# Tuning a nanobody against a Nocardioides protein

The target is a Nocardioides protein with an Activator of Hsp90 ATPase homologue 1/2-like C-terminal domain. The binder is a 116-residue nanobody.

Target sequence, possibly a single domain: MDPHRHVVALDVDAATAFEVFTERISEWWPEAYSPDPDAFDGVRIEPRVGGLVVMTDIHGDELVLGEVTAWDPGTTYAQTWTLTQDPDSPSSLTVRFADTDTGSEVVVEHGGWHEGNVAHRDKFGDWPLILERFAFVSGT

Starting nanobody: QVQLQESGGGLVQAGGSLRLSCVASGRITKGDNMVWFRQAPGKERKFVAAILYKEIVYAESVKGRFTISRDNAKNTVHLQMNSLKPEDTAVYYCHSSRFFSADSYWGKGTQVTVSS

Here is the predicted structure of the unmutated complex.
């Protein structure tokens, strides 16, 4: 099955876009895309291959939503994806960054679909909305 | 099970206004994200506006011209579109979703055509 694929054009360079996507993810991740929006307290990404992607709540409880599989600042970020999925059959998220004449282009692909997880693929139709927030934060 | 039905589309001259409605047949709660998308012929479906939990989000191209609202008593979401431009011509889709759940639903769409 084909990945969900989205292209975001930004006014900042690829190095900055990488930082906003990874180090500043809590600034743009919408609370509505958490198990309990009233308790949502952010997302963090441990900056290394094998690092965890963790959503936290205001009580200090943690939910692992993925594991970093590529960490190439300014070029490629990738992770496994387990949020709302079976941890033993993860999907994958790959984010590629490239400089352009006017800033950067960021390609986001949510893929890794196979018989064991493809039933979850249609849950992820709201990436364009989520990425609009990423784009907004990138410009500020 | 939720069914979504859009209405209010039509032909309008540039600078005009339209009000779209999306009526849900099932219960819509605060945990349901209500999103408008649009798709022009031969192009990808694009985000327009959303009501998320306690937040309203607009695509940059429609900020200041479009207003999304919800009427919980009538189980309806509206999109007020002012100062319409030919580039707003598209099929407009209502979408209901919840925290990456299988309970996500699309309407059949309503055509908006803006003539110059």
């Amino acid at each position: 099955m084909d990945p969900h694929r989205h292209v975001v054009a930004l006014d900042v360079d690829a190095a900055t876009a990488f930082e906003v996507f990874t180090e500043r993810i809590s600034e743009w991740w919408p609370e509505a895309y958490s198990p309990d929006p009233d308790a949502f307290d952010g997302v963090r990404i441990e900056p290394r291959v094998g690092g965890l992607v963790v959503m936290t709540d205001i009580h200090g409880d943690e939910l692992v939503l993925g594991e970093v599989t590529a960490w190439d600042p300014g070029t490629t970020y990738a992770q496994t994806w387990t949020l709302t999925q079976d941890p033993d059959s993860p999907s994958s998220l790959t984010v590629r960054f490239a400089d352009t004449d006017t800033g950067s282009e960021v390609v986001v692909e949510h893929g890794g679909w196979h018989e064991g997880n493809v039933a979850h693929r249609d849950k992820f139709g709201d990436w364009p909305l989520i990425l609009e927030r990423f784009a907004f934060v990138s410009g500020t | 099970q939720v069914q979504l039905q859009e209405s209010g589309g039509g032909l309008v001259q540039a600078g005009g206004s339209l009000r779209l409605s999306c009526v849900a047949s099932g219960r819509i709660t605060k945990g349901d994200n209500m999103v408008w998308f649009r798709q022009a012929p031969g192009k990808e479906r694009k985000f327009v506006a959303a009501i998320l939990y306690k937040e309203i989000v607009y695509a940059e191209s429609v900020k200041g011209r479009f207003t999304i609202s919800r009427d919980n008593a009538k189980n309806t979401v509206h999109l007020q579109m002012n100062s319409l431009k030919p580039e707003d011509t598209a099929v407009y889709y209502c979408h209901s979703s919840r925290f990456f759940s299988a309970d996500s639903y699309w309407g059949k769409g309503t055509q908006v055509t803006v003539s110059s």

The site spans target loops around Y33 and T84, the acidic D38 and D126, and a helix bearing L129 and R133. The nanobody meets it with all three binding loops (CDRs) and some framework. Numbering is sequential along each chain, with no antibody scheme.

All structures and binding effects here are computed rather than measured. Each variant is built on and compared with the reference, the best design so far.

## S to R at position 97

In CDR3, S97 hydrogen-bonds to target D126. Introduced into the binder, arginine gives a lower predicted affinity.

R97 forms a salt bridge with D126 and bonds to the backbone of target D122, but binder E60 loses its bond to target E132. Fitting the long side chain may shift the interface, costing more than the new contacts return.

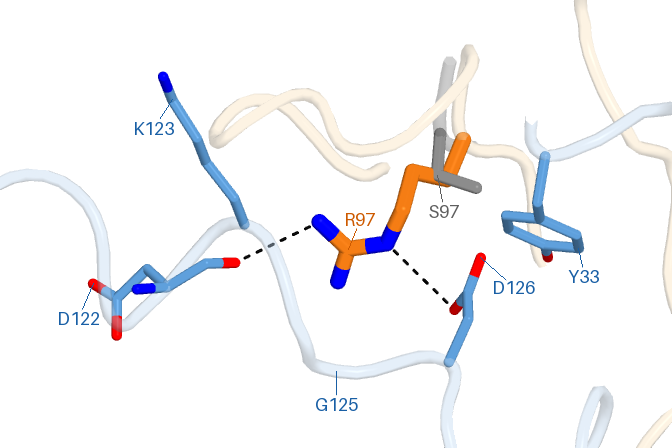
S to R at position 97 near target D122 and D126, with the old side chain gray, the new one orange and target residues blue. The close-ups each come from a single predicted structure, whose polar contacts are dashed; the description keeps to bonds found in a majority of the models.

## L to Y at position 52

L52, in CDR2, rests against target A32, Y33 and L129. The tyrosine variant is predicted to bind far less strongly than the reference.

No reliable pose emerges, perhaps because the ring is too bulky for this space.

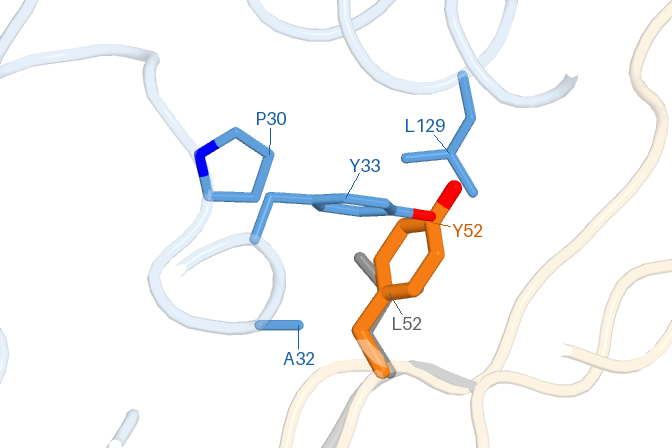
L to Y at position 52, overlaid on the reference pose beside target A32, Y33 and L129.

## S to H at position 97

Histidine replaces the serine bonded to target D126. With it installed, the nanobody is expected to prove a much poorer binder.

Its placement is uncertain. Arginine and histidine both outsize serine, which suggests limited room here.

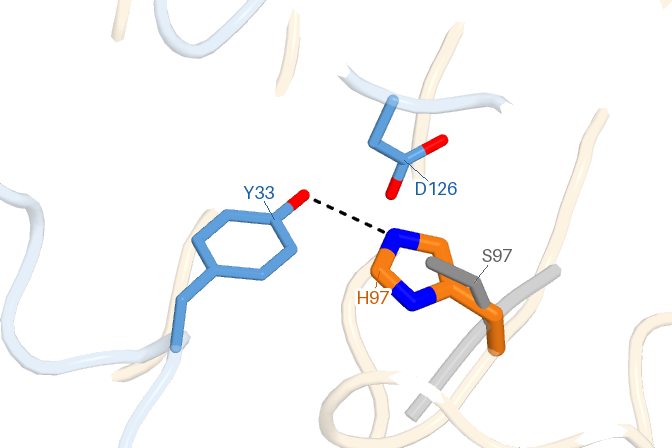
S to H at position 97, with target Y33 and D126.

## Y to M at position 53

Y53, in CDR2, contacts target E31, P37 and D38, hydrogen-bonding to the last. Methionine improves the predicted affinity, and this variant becomes the reference.

M53 keeps only the P37 contact, while binder K54 gains target E31 and binder L52 loses target Y33. A flexible, nonpolar chain may suit the proline and let the loop settle.

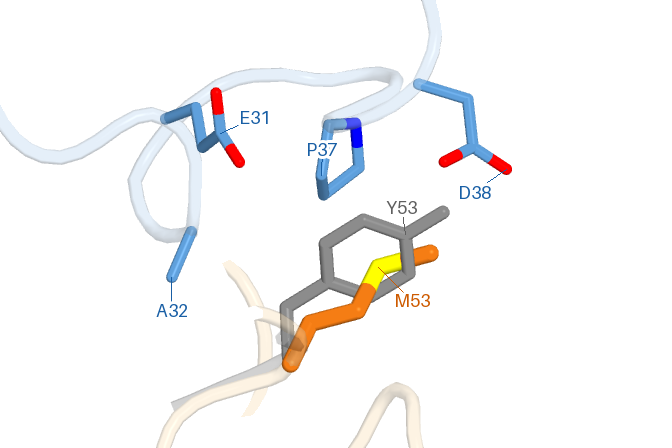
Y to M at position 53, with target E31, P37 and D38.

## E to L at position 55

E55, in CDR2, forms a salt bridge with target R133. In the prediction, the leucine variant binds far less strongly than the reference.

It finds no dependable pose. Leucine cannot pair with arginine's charge, a likely cause.

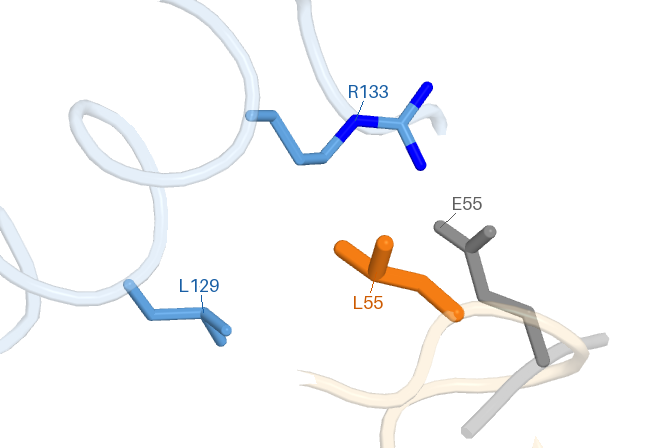
E to L at position 55, with target L129 and R133.

## S to T at position 101

S101, in CDR3, only grazes target K123. With threonine installed, the nanobody is expected to be a better binder, and the mutation is kept.

T101 also just brushes K123, and binder F100 loses its contact with that lysine. The contacts don't explain the gain.

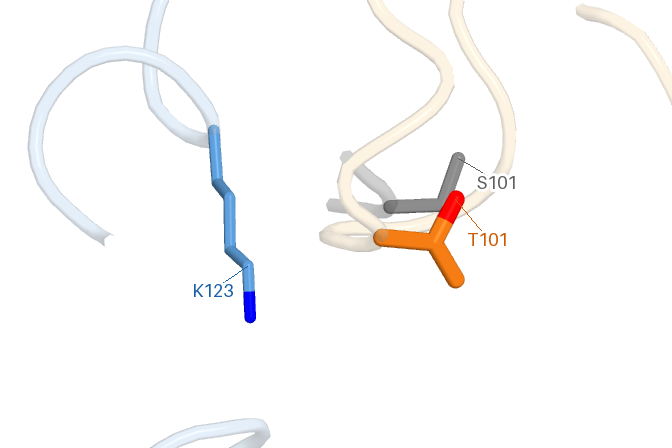
S to T at position 101, with target K123.

## E to L at position 55, alongside T101

In the updated reference, E55 still pairs with target R133. Introduced here, leucine sharply reduces the computed affinity.

The pose is again unresolved, so T101 apparently cannot offset the missing salt bridge.

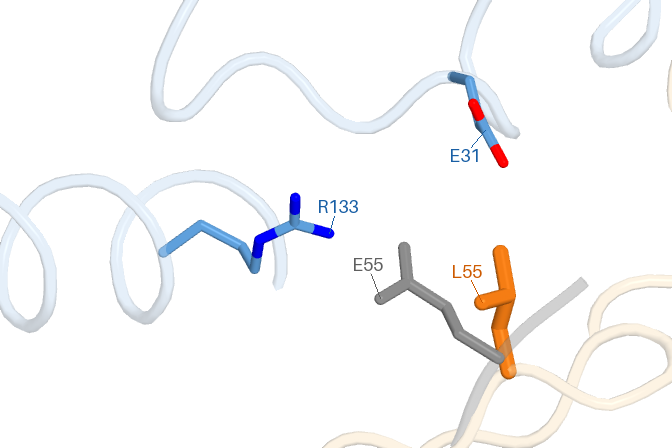
E to L at position 55, overlaid on the reference pose near target E31 and R133.

## F to A at position 100

F100, in CDR3, nestles among target W29, Y33, W81, L83, T84, F124 and I130, with a backbone hydrogen bond to T84. The alanine variant is modelled as binding far more weakly than the reference.

A100 merely skims target P35. Binder A102 picks up target T84 and K123, but binder N33 loses its bond to target Y33. A methyl group probably cannot fill this largely aromatic pocket.

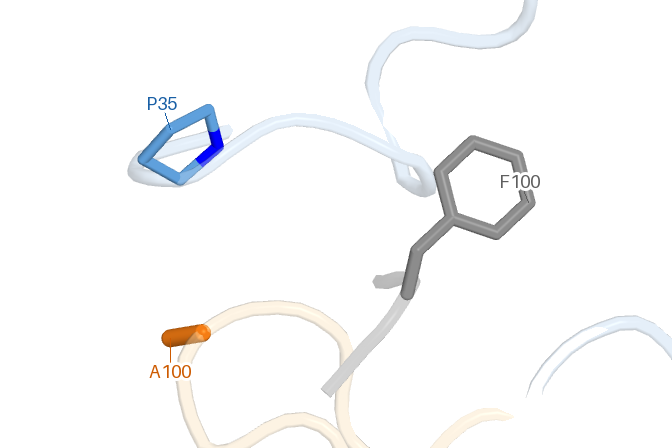
F to A at position 100 near target P35, with the old binder overlaid on the new pose.

## S to N at position 104

S104, in CDR3, hydrogen-bonds to the backbone of target D122. With asparagine in place, the nanobody is predicted to be a superior binder and becomes the reference.

N104 makes the same bond. Its longer amide may reach more comfortably, though the contacts alone don't show why it helps.

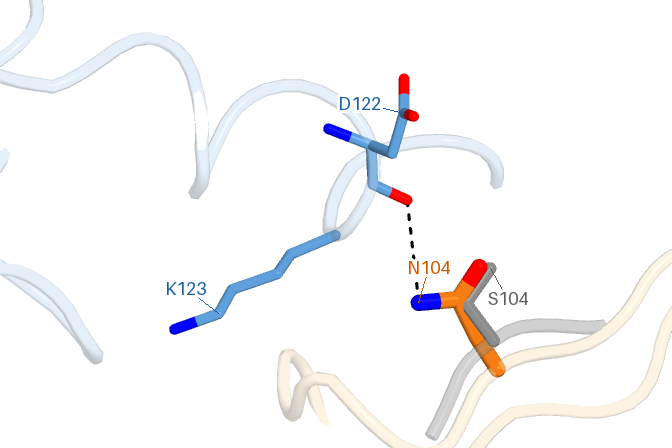
S to N at position 104, with target D122 and K123.

## F to L at position 99

F99, in CDR3, lies against target Y33, S34, P35, L83 and T84. Introducing leucine severely compromises the predicted affinity.

L99 loses P35 and L83, although binder F100 regains target K123. Leucine seems too small to span the two target loops as fully as the ring does.

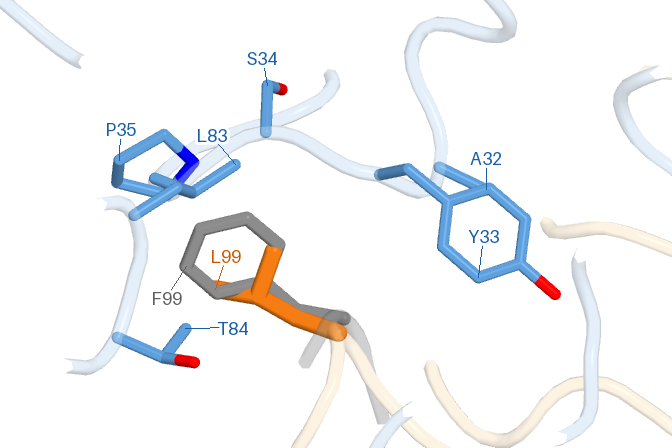
F to L at position 99, with target Y33, S34, P35, L83 and T84.

## E to Y at position 55

In the current reference, E55 pairs with target R133 but also sits near the like-charged target E31. The tyrosine variant is expected to bind much less strongly.

No trustworthy pose results. Any relief from repulsion seems outweighed by losing the salt bridge.

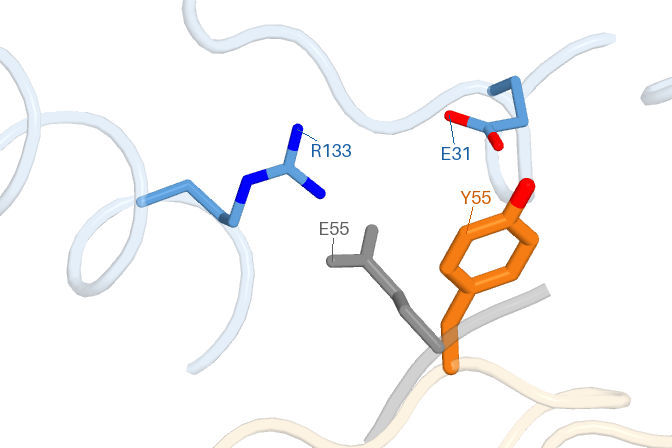
E to Y at position 55, overlaid on the reference pose near target E31 and R133.

## F to I at position 99

Isoleucine replaces the ring that bridges the target's Y33 and T84 loops. With it installed, the nanobody is predicted to be a far inferior binder.

I99 holds only Y33 and T84. Binder F100 shifts toward target S34 and P35, losing W29, W81 and its bond to T84. The F99 ring may therefore help seat its neighbor.

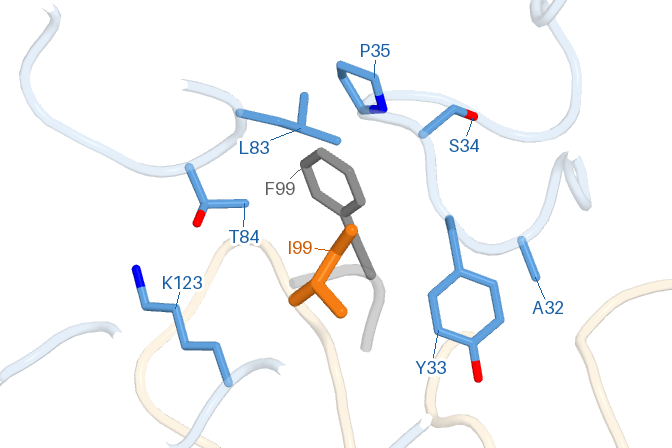
F to I at position 99, with target Y33, S34, P35, L83 and T84.

## E to I at position 55

This mutation removes the glutamate that pairs with target R133 near target E31. Isoleucine gives a much lower modelled affinity.

As with leucine and tyrosine, the pose is uncertain, and the lost charge is the likely common cause.

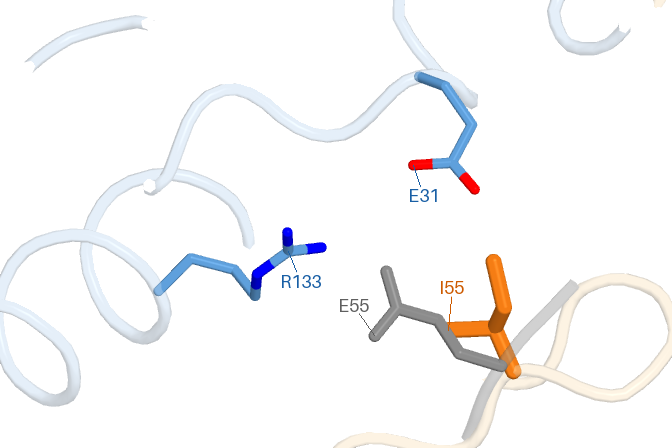
E to I at position 55, overlaid on the reference pose near target E31 and R133.

## N to L at position 33

The binder's N33, in CDR1, hydrogen-bonds to the target's Y33. By prediction, the leucine variant binds far less strongly than the reference.

It cannot be placed reliably. Leucine is similar in size but its side chain cannot hydrogen-bond, suggesting that polarity matters here.

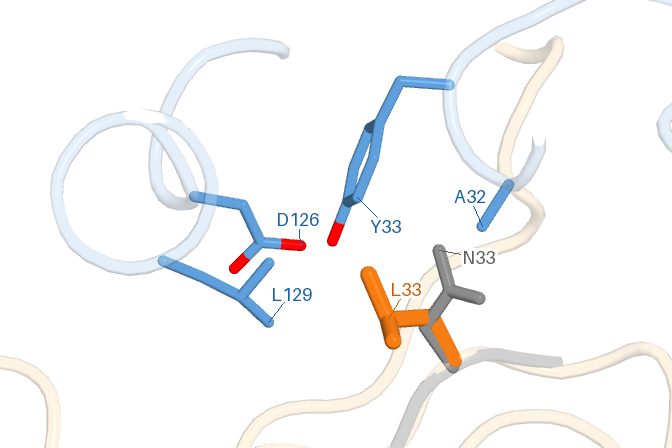
N to L at position 33, overlaid on the reference pose near target Y33, D126 and L129.

## N to E at position 104

Binder N104 bonds to the backbone of target D122. With glutamate installed, the nanobody is expected to prove a much weaker binder.

No convincing pose appears. Unlike serine and asparagine, a charged glutamate side chain cannot donate a hydrogen bond, and acidic D122 may repel it.

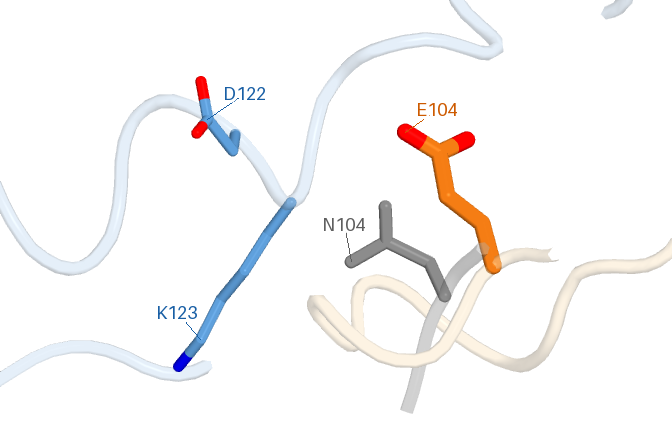
N to E at position 104, with target D122 and K123.

## The resulting design

The best design carries Y to M at position 53, S to T at position 101 and S to N at position 104. It is predicted to bind far better than the start, with a confidently modelled interface.

Final nanobody: QVQLQESGGGLVQAGGSLRLSCVASGRITKGDNMVWFRQAPGKERKFVAAILMKEIVYAESVKGRFTISRDNAKNTVHLQMNSLKPEDTAVYYCHSSRFFTADNYWGKGTQVTVSS

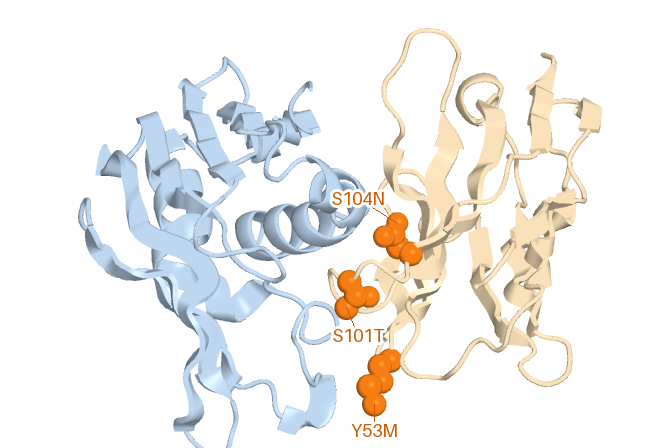
The final complex, with the target pale blue, the binder pale orange and the changed side chains as orange spheres.

## What this target wants

The predictions favor phenylalanines at binder positions 99 and 100, one spanning the target's Y33 and T84 loops and the other filling the pocket by W29 and W81. They also favor leucine at 52 against target L129, methionine at 53 against target P37 and, for unclear reasons, threonine at 101.

Around that nonpolar core, they favor matched polar partners: glutamate at 55 for target R133, asparagine at 33 for target Y33, a small serine at 97 for target D126, and asparagine at 104 for the target's D122 backbone.

They argue against smaller aliphatic residues at 99 or 100, extra bulk at 52 or 97, hydrophobic replacements at 33 or 55, and negative charge at 104.